Shaping a nanobody against a type III secretion chaperone

A glutamate stands on a loop of the target, offering a negative charge beside strands lined with small and hydrophobic side chains. The target is a type III secretion system chaperone from Myxococcota, possibly a single domain of it.

Target sequence: MEEVVDHQARVAQFLEQFGRERNLSLPTLSAEGVGSIQRGSAVVSIHVLADRGVLLLLSRLAAAPQLDAAKATRLLTASFIETGDAAFALHPQTGDLYLRILRGLEGLDYAEFEDIVHSIAKTADAWDDKLKLELGDPAEPK

Starting nanobody: QVQLVESGGGLVQAEGSLRLSCLVSGDYFDLAVLGWYRQAPGKQREFVARIGVLGDTKYADSVRGRFTISKDNSKKTLYLQMGSLQPEDTAVYYCRLVFSGDYWGQGTQVTVSS

Structure prediction before any mutation:
């Protein structure tokens, strides 16, 4: 008999603890494994993809920015070290620009969960102004 | 804020096909789990299909192989292609968006005649 870890329940507990430690009333993780955290103007979505064994964090930075090759290259090179645990990604259908973190669910503990949530939110906040300067104004406000 | 509007329902003969649409206004479409549910007269609302943020799908056993869920993020529209329809598929079909909240449309009637 193989013991199945309930990753969704674990992440729900992490989200509840995250809110408690910061005196935030956060929505609970849905039965479908979706949650969110609002940090200032940034929204971090949380997706427990149990069938894939991963936790996916996303934060949208810009609606369909106009990217030439130089700007796209800048985002790719920035993703190597300037975005912490996150990387830039474009949504394949809308062209919206995101920061994205993908973390395996196995072995994930609260300290790691807290760190990656903090990291993506801090990175999104830091890059908001840099993107306006480097890529022009995004079409969507935060 | 988030509003969901279903369309495409109607009367169809058994073995026929219909395509339902759900137009989402407001935010969160790209980040949500989206789904279809249905409620037949005198029964509880039941799960039909869902599609996740990365496009992974899940279906109720009763519709697997006959129904296809899909979405178009550019149009903020969720679809349900229904084939090989049977009278037992007769129900009000509801669109659902799950993000930090839980949002439902008002439903569209599908009636399958024998």
């Amino acid at each position: 008999m193989e013991e199945v870890v309930d990753h969704q329940a674990r992440v729900a507990q992490f989200l509840e603890q995250f809110g408690r430690e910061r005196n935030l009333s956060l929505p609970t993780l849905s039965a479908e494994g979706v949650g969110s955290i609002q940090r200032g103007s940034a929204v971090v979505s949380i997706h427990v993809l149990a069938d894939r064994g991963v936790l996916l964090l996303l934060s949208r930075l810009a609606a369909a920015p106009q990217l030439d090759a130089a700007k796209a290259t800048r985002l790719l090179t920035a993703s190597f070290i300037e975005t912490g645990d996150a990387a830039f990604a474009l949504h394949p259908q809308t062209g919206d620009l995101y920061l994205r973190i993908l973390r395996g669910l196995e072995g994930l503990d609260y300290a790691e969960f807290e760190d990656i949530v903090h990291s993506i939110a801090k990175t999104a906040d830091a890059w908001d102004d840099k993107l306006k300067l480097e890529l022009g104004d995004p079409a969507e406000p935060k | 804020q988030v509003q969901l509007v279903e369309s495409g329902g109607g009367l169809v003969q058994a073995e026929g096909s219909l395509r339902l649409s759900c137009l989402v206004s407001g935010d969160y479409f790209d980040l949500a789990v989206l789904g279809w549910y249905r409620q037949a007269p005198g029964k509880q609302r039941e799960f039909v299909a869902r599609i996740g943020v990365l496009g992974d799908t899940k279906y109720a056993d009763s519709v697997r192989g006959r129904f296809t869920i899909s979405k178009d993020n550019s149009k903020k529209t969720l679809y349900l292609q229904m084939g090989s329809l049977q009278p037992e598929d007769t129900a009000v079909y509801y669109c659902r968006l799950v993000f930090s909240g839980d949002y439902w449309g008002q439903g569209t009637q599908v009636t399958v005649s024998s």

All structures and binding outcomes here come from computation, not experiment. Numbering runs sequentially along each chain, without an antibody scheme. Each candidate is built on the template, meaning the best design so far, and compared with it.

Carrying Asp27→Arg/Asp56→Gly, the binder is predicted to attach less firmly. Asp27, in CDR1, forms a salt bridge with target Arg60, while Asp56 in CDR2 has no steady partner. The candidate has no reliable pose, but placing one arginine near another plausibly turns attraction into repulsion.

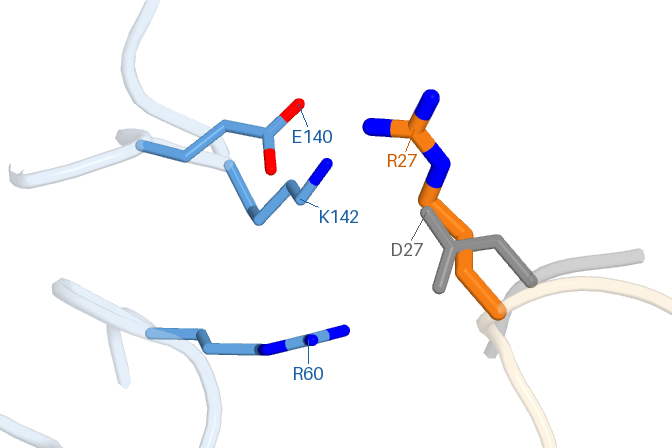
Asp27→Arg is shown with target Arg60, with the old side chain gray, the new one orange and target residues blue. In every panel, a dashed line is a polar contact in that particular model; the text goes by what most predictions agree on, which may be fewer bonds.

With Leu31→Pro/Arg96→Phe/Phe99→Tyr, modelled binding comes out weaker than the template's. Binder Leu31 rests against target Ser45, Leu58 and Tyr98. In CDR3, Arg96 pairs with the target's loop glutamate, Glu32, and Phe99 covers target Ser36, Val43 and Ser45. The new contacts are uncertain, though phenylalanine cannot form a salt bridge and proline may distort CDR1.

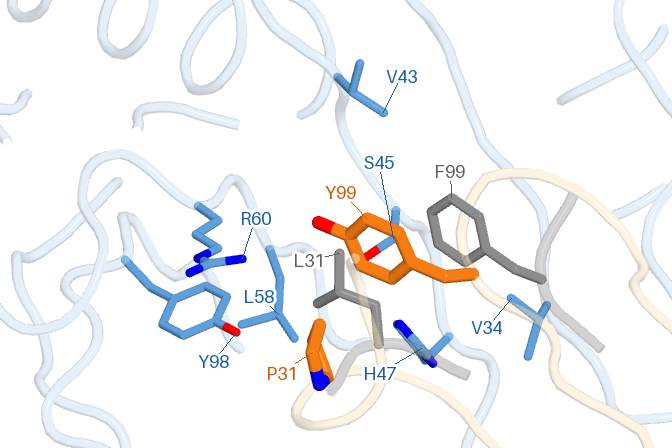
Phe99→Tyr and Leu31→Pro appear with target Val43, Ser45, Leu58 and Tyr98.

Between the template and Asp30→Phe/Leu31→Lys, the better predicted binder is the template. Its Asp30 touches target His91 and hydrogen-bonds to target Tyr98. The candidate cannot be placed with confidence; it would give up that bond and put a charge where leucine meets a largely hydrophobic patch.

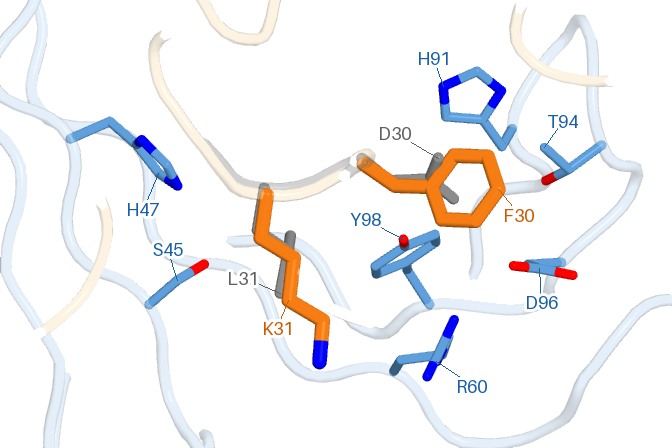
Leu31→Lys and Asp30→Phe are laid onto the template's pose near target His91 and Tyr98.

The computed effect of Arg50→Lys/Val98→Asn on binding is positive. Arg50 in CDR2 only grazes target Glu32, whereas lysine makes a salt bridge with it. In CDR3, a marginal valine becomes an amide that hydrogen-bonds to target Ser30 and leans on Glu32. Either gain may outweigh the losses, which include binder Asp27's salt bridge. This candidate becomes the template.

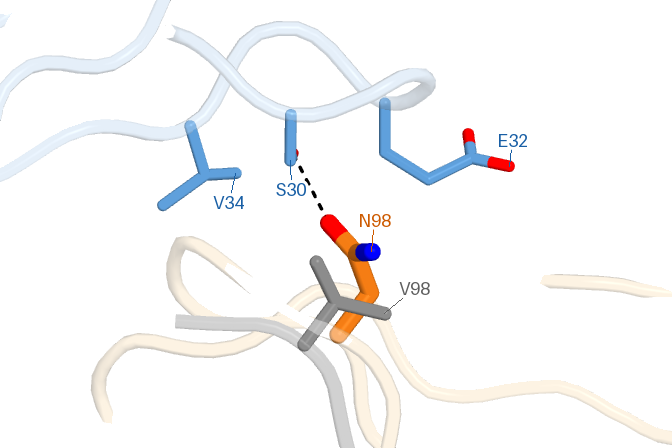
Val98→Asn is drawn with target Ser30, Glu32 and Val34.

Carrying Val33→Ser/Phe99→Tyr, the binder is expected to attach far less firmly. Val33 of CDR1 lies against target Glu32, and binder Phe99 against target Val34, Ser36 and Ser45. Serine offers less packing surface than valine, but without a dependable pose the cause stays open.

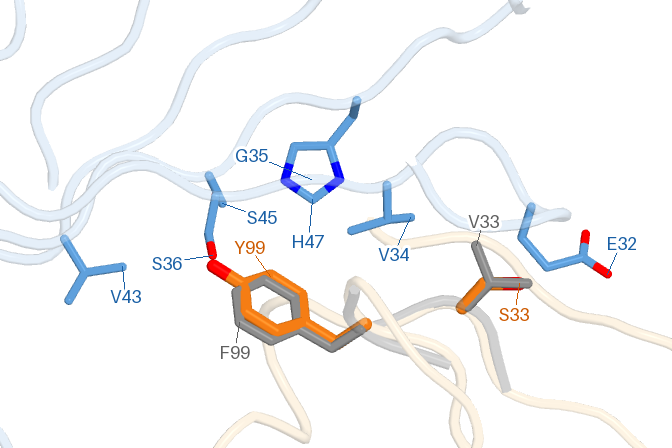
Phe99→Tyr and Val33→Ser are overlaid on the template's pose beside target Glu32, Val34 and Ser36.

With Tyr28→Gly/Phe99→Leu, predicted binding is much weaker. Binder Tyr28 has no consistent contact, though glycine could loosen CDR1. Leucine removes the flat ring lying across target Val34, Ser36 and Ser45. Both explanations are tentative, since the candidate's position is unresolved.

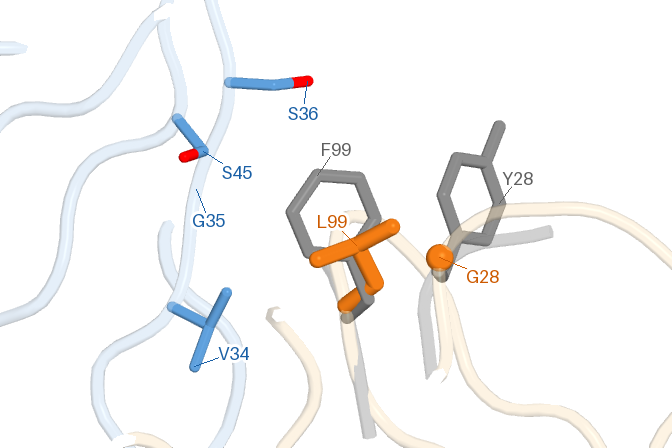
Phe99→Leu and Tyr28→Gly are shown with target Val34, Ser36 and Ser45.

Of the template and Leu54→Ile/Asn98→Gly, the template is modelled to bind better. Leu54 in CDR2 reaches target Leu49, Arg52 and Leu56; isoleucine, branching closer to the backbone, reaches only Arg52. Glycine forfeits the hydrogen bond to target Ser30, and a salt bridge between binder Asp56 and target Arg52 also goes. New contacts from binder Ser100 apparently fail to compensate.

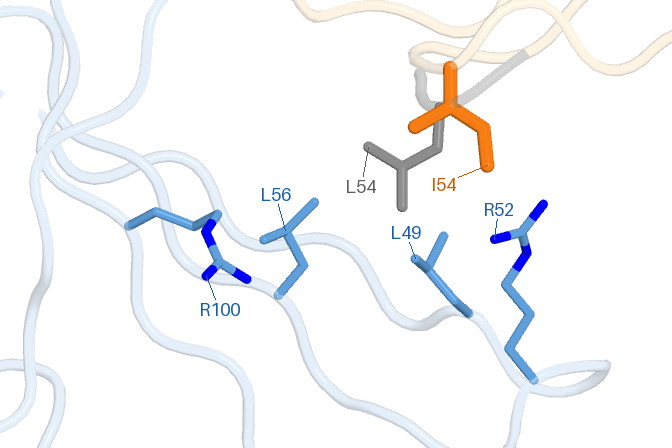
Leu54→Ile appears among target Leu49, Arg52 and Leu56.

The predicted effect of Leu31→Glu/Val53→Lys/Ser100→Tyr is strongly negative. Binder Leu31 meets target Leu58 and Tyr98, binder Val53 meets target His47, and binder Ser100 hydrogen-bonds to target Ser36. No trustworthy pose emerges. Charging two hydrophobic positions is probably costly, and tyrosine may crowd the strand.

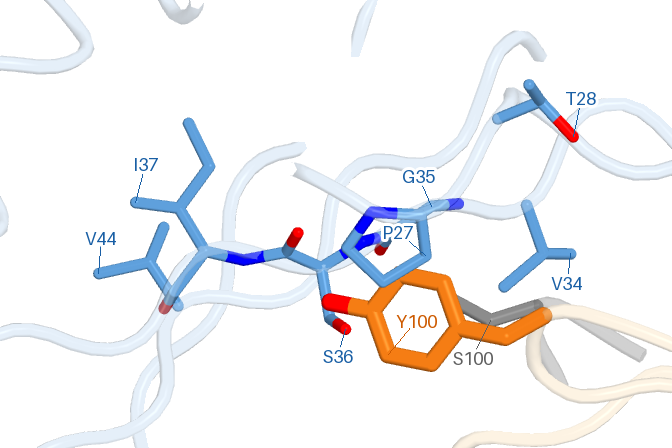
Ser100→Tyr is laid onto the template's pose near target Pro27, Gly35 and Ser36.

Carrying Asp30→Asn/Arg96→Lys, the binder is predicted to hold far less firmly. Asparagine removes a negative charge near target Asp96, and lysine keeps the positive charge that pairs with target Glu32. The template's contacts do not explain so large a loss, and the candidate's are unknown. Arginine's reach and broad, flat tip may matter.

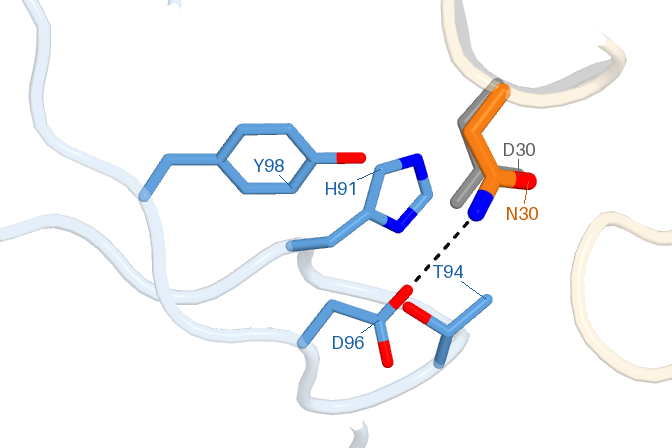
Asp30→Asn is drawn with target His91, Asp96 and Tyr98.

With Gly52→Asn/Phe99→Tyr, computed binding comes out stronger, and both changes enter the template. Asn52 in CDR2 brushes target Leu49, where glycine had no steady contact, and tyrosine keeps phenylalanine's partners. Binder Leu31 gains target His47, while binder Asp30 loses its hydrogen bond. These shifts do not clearly explain the gain, but they suggest that the earlier Tyr99 candidates may have suffered from their other changes.

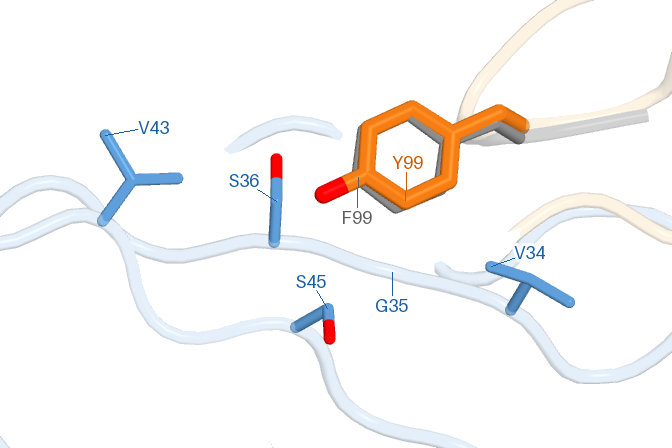
Phe99→Tyr is shown against target Val34, Ser36 and Ser45.

Between the template and Leu31→Ser/Tyr99→Phe/Ser100→His, the template is by far the better predicted binder. Serine loses leucine's packing against target His47, Leu58 and Tyr98. Phenylalanine keeps the ring's contacts and histidine engages target Pro27 and Ser36, so Ser31 is the likeliest cause, although the binder's framework also loses contacts with target Gln93.

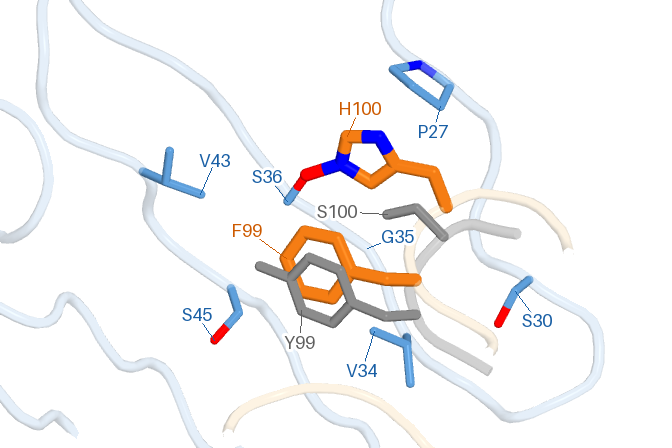
Tyr99→Phe and Ser100→His appear with target Pro27, Val34 and Ser36.

The modelled effect of Arg96→Pro/Tyr99→Ser is strongly negative. Neither new residue holds a contact, so the arginine's salt bridge to target Glu32 and the ring's packing both vanish. Binder Asn98 also lets go of target Ser30, suggesting a wider disturbance of CDR3.

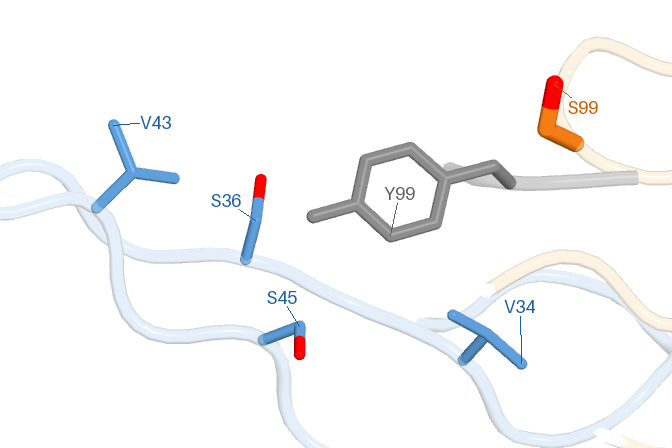
Tyr99→Ser is drawn with target Val34, Ser36 and Ser45.

Carrying Asn98→Ser/Ser100→Asn/Gly101→Asp, the binder is expected to attach more firmly. Its Ser98 keeps the bond to target Ser30 and adds one to the backbone of target Glu32. Where binder Ser100 only skimmed the surface, asparagine settles against target Pro27 and Gly35, hydrogen-bonds to Ser36 through both its side chain and backbone, and pairs backbone to backbone with Val34. Binder Asp101 hardly reaches the target, but neighbouring Asp102 now bonds to the backbone of target Ala31. This network probably explains the gain, and all three changes are kept.

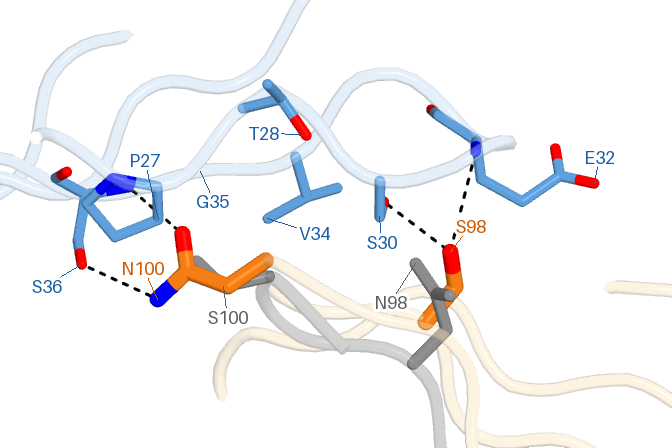
Ser100→Asn and Asn98→Ser are shown with target Pro27, Ser30, Glu32 and Ser36.

With Leu31→Asp/Ser98→Gly/Asn100→Ile, predicted binding falls below the template's. Aspartate only grazes target His47 and Tyr98, where leucine packed, and glycine loses target Ser30 and Glu32. Isoleucine still covers target Pro27 and Gly35 but makes none of asparagine's hydrogen bonds. New framework bonds to target His91 and Gln93 seem insufficient in exchange.

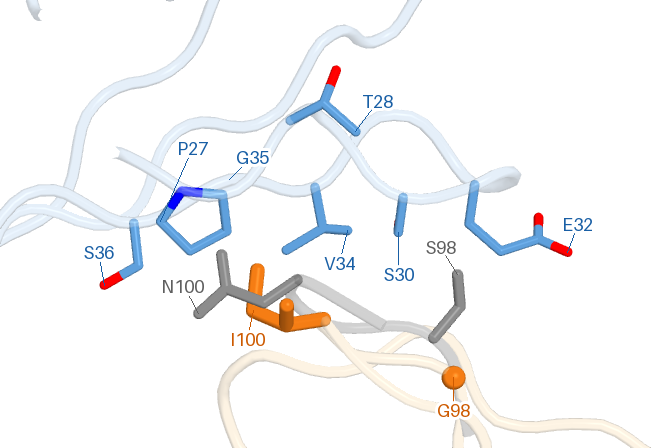
Asn100→Ile and Ser98→Gly appear with target Pro27, Ser30 and Gly35.

Of the template and Leu54→Tyr/Asn100→Asp, the template is computed to bind far better. Tyrosine retains leucine's partners and adds a hydrogen bond to target Arg100. Aspartate, which lacks asparagine's amide donor, loses the bonds to target Val34 and Ser36, and binder Asn73 leaves target Gln93. Aspartate looks responsible, though tyrosine's bulk could contribute.

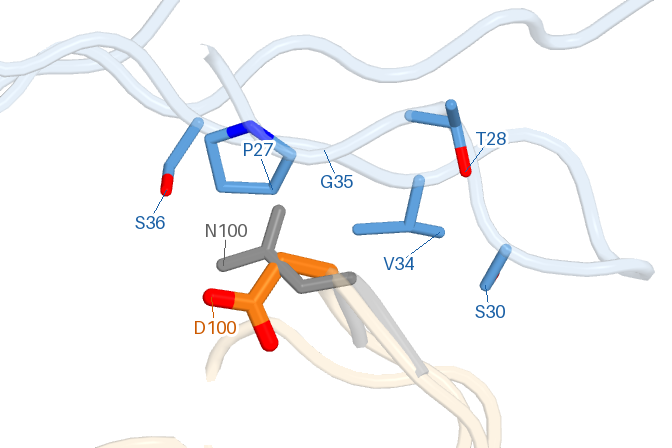
Asn100→Asp is drawn with target Val34, Gly35 and Ser36.

The expected effect of Val33→Lys/Ser98→Met/Asn100→Ser is strongly negative. Binder Val33 and Ser98 both touch target Glu32, and binder Asn100 bonds to the adjoining strand. The candidate finds no convincing pose. Longer side chains may crowd the glutamate, even when one brings a complementary charge.

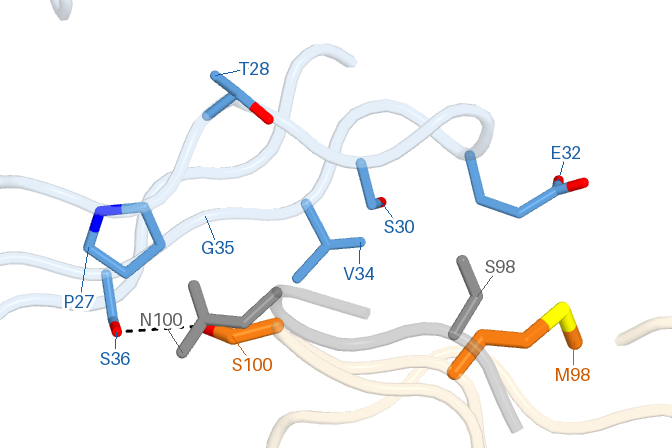
Asn100→Ser and Ser98→Met are shown with target Ser30, Glu32 and Ser36.

Carrying Leu54→Gly/Tyr99→Leu, the binder is modelled to attach much less firmly. Glycine abandons target Leu49, Arg52 and Leu56. The new leucine touches target Val34 and Gly35 but misses Ser36 and Ser45, and two CDR3 bonds to the target's loop backbone disappear. Reduced packing at both sites is the probable cost.

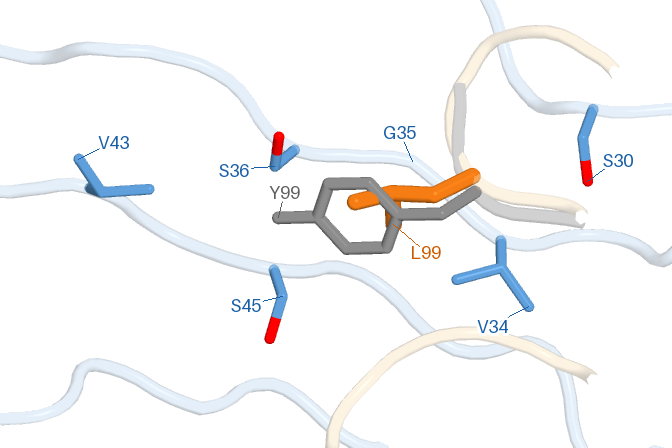
Tyr99→Leu appears with target Val34, Gly35, Ser36 and Ser45.

With Asp30→His/Lys50→Trp, predicted binding comes out weaker. Histidine removes the like charge near target Asp96 and hydrogen-bonds to target Tyr98. Tryptophan, however, loses lysine's salt bridge to target Glu32, and another between binder Lys58 and target Asp51 breaks. The lost charge pairs probably dominate.

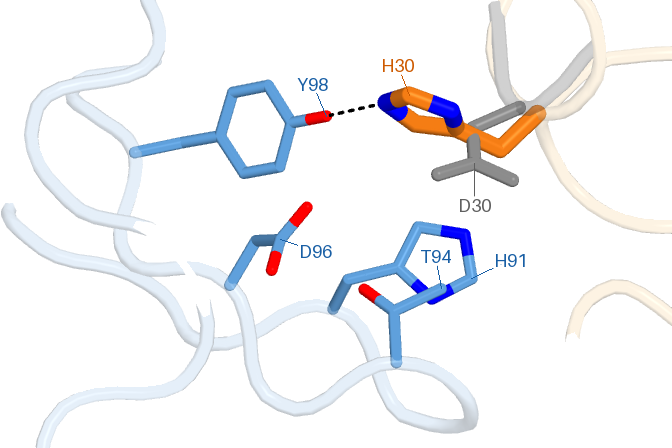
Asp30→His is drawn with target His91, Asp96 and Tyr98.

The best design overall carries Arg50→Lys/Gly52→Asn/Val98→Ser/Phe99→Tyr/Ser100→Asn/Gly101→Asp. It is predicted to bind far better than the start, with a confidently modelled interface.

Final nanobody: QVQLVESGGGLVQAEGSLRLSCLVSGDYFDLAVLGWYRQAPGKQREFVAKINVLGDTKYADSVRGRFTISKDNSKKTLYLQMGSLQPEDTAVYYCRLSYNDDYWGQGTQVTVSS

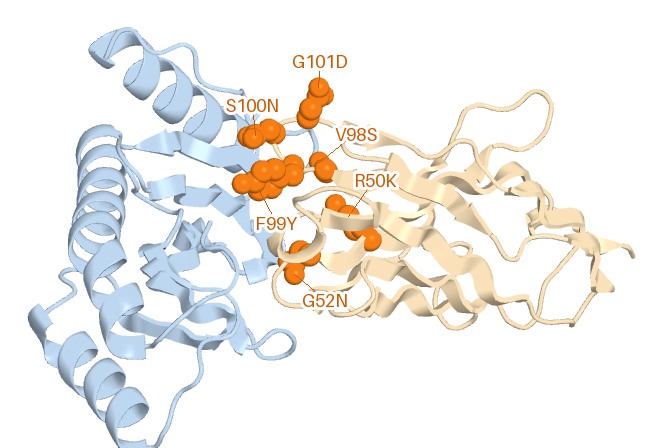
The final complex shows the target in pale blue and the binder in pale orange, with side chains that differ from the start as orange spheres.

What does this target want? No change was tested alone, so the answer rests on patterns. The predictions favor a binder that meets target Glu32 with the positive charges of Lys50 and Arg96, with a compact Val33 alongside. In CDR3 they favor a small hydrogen-bonding residue at 98, an aromatic ring at 99 over target Val34, Ser36 and Ser45, and asparagine at 100 to bond with the strand. They also favor hydrophobic binder residues at 31, 53 and 54: Leu31 against target His47 and Tyr98, Val53 against His47, and Leu54 against target Leu49, Arg52 and Leu56. They weigh against polar or charged residues at binder position 31, replacing Leu54 or Arg96 even conservatively, removing the ring at 99, and giving up the hydrogen bonds at 98 and 100.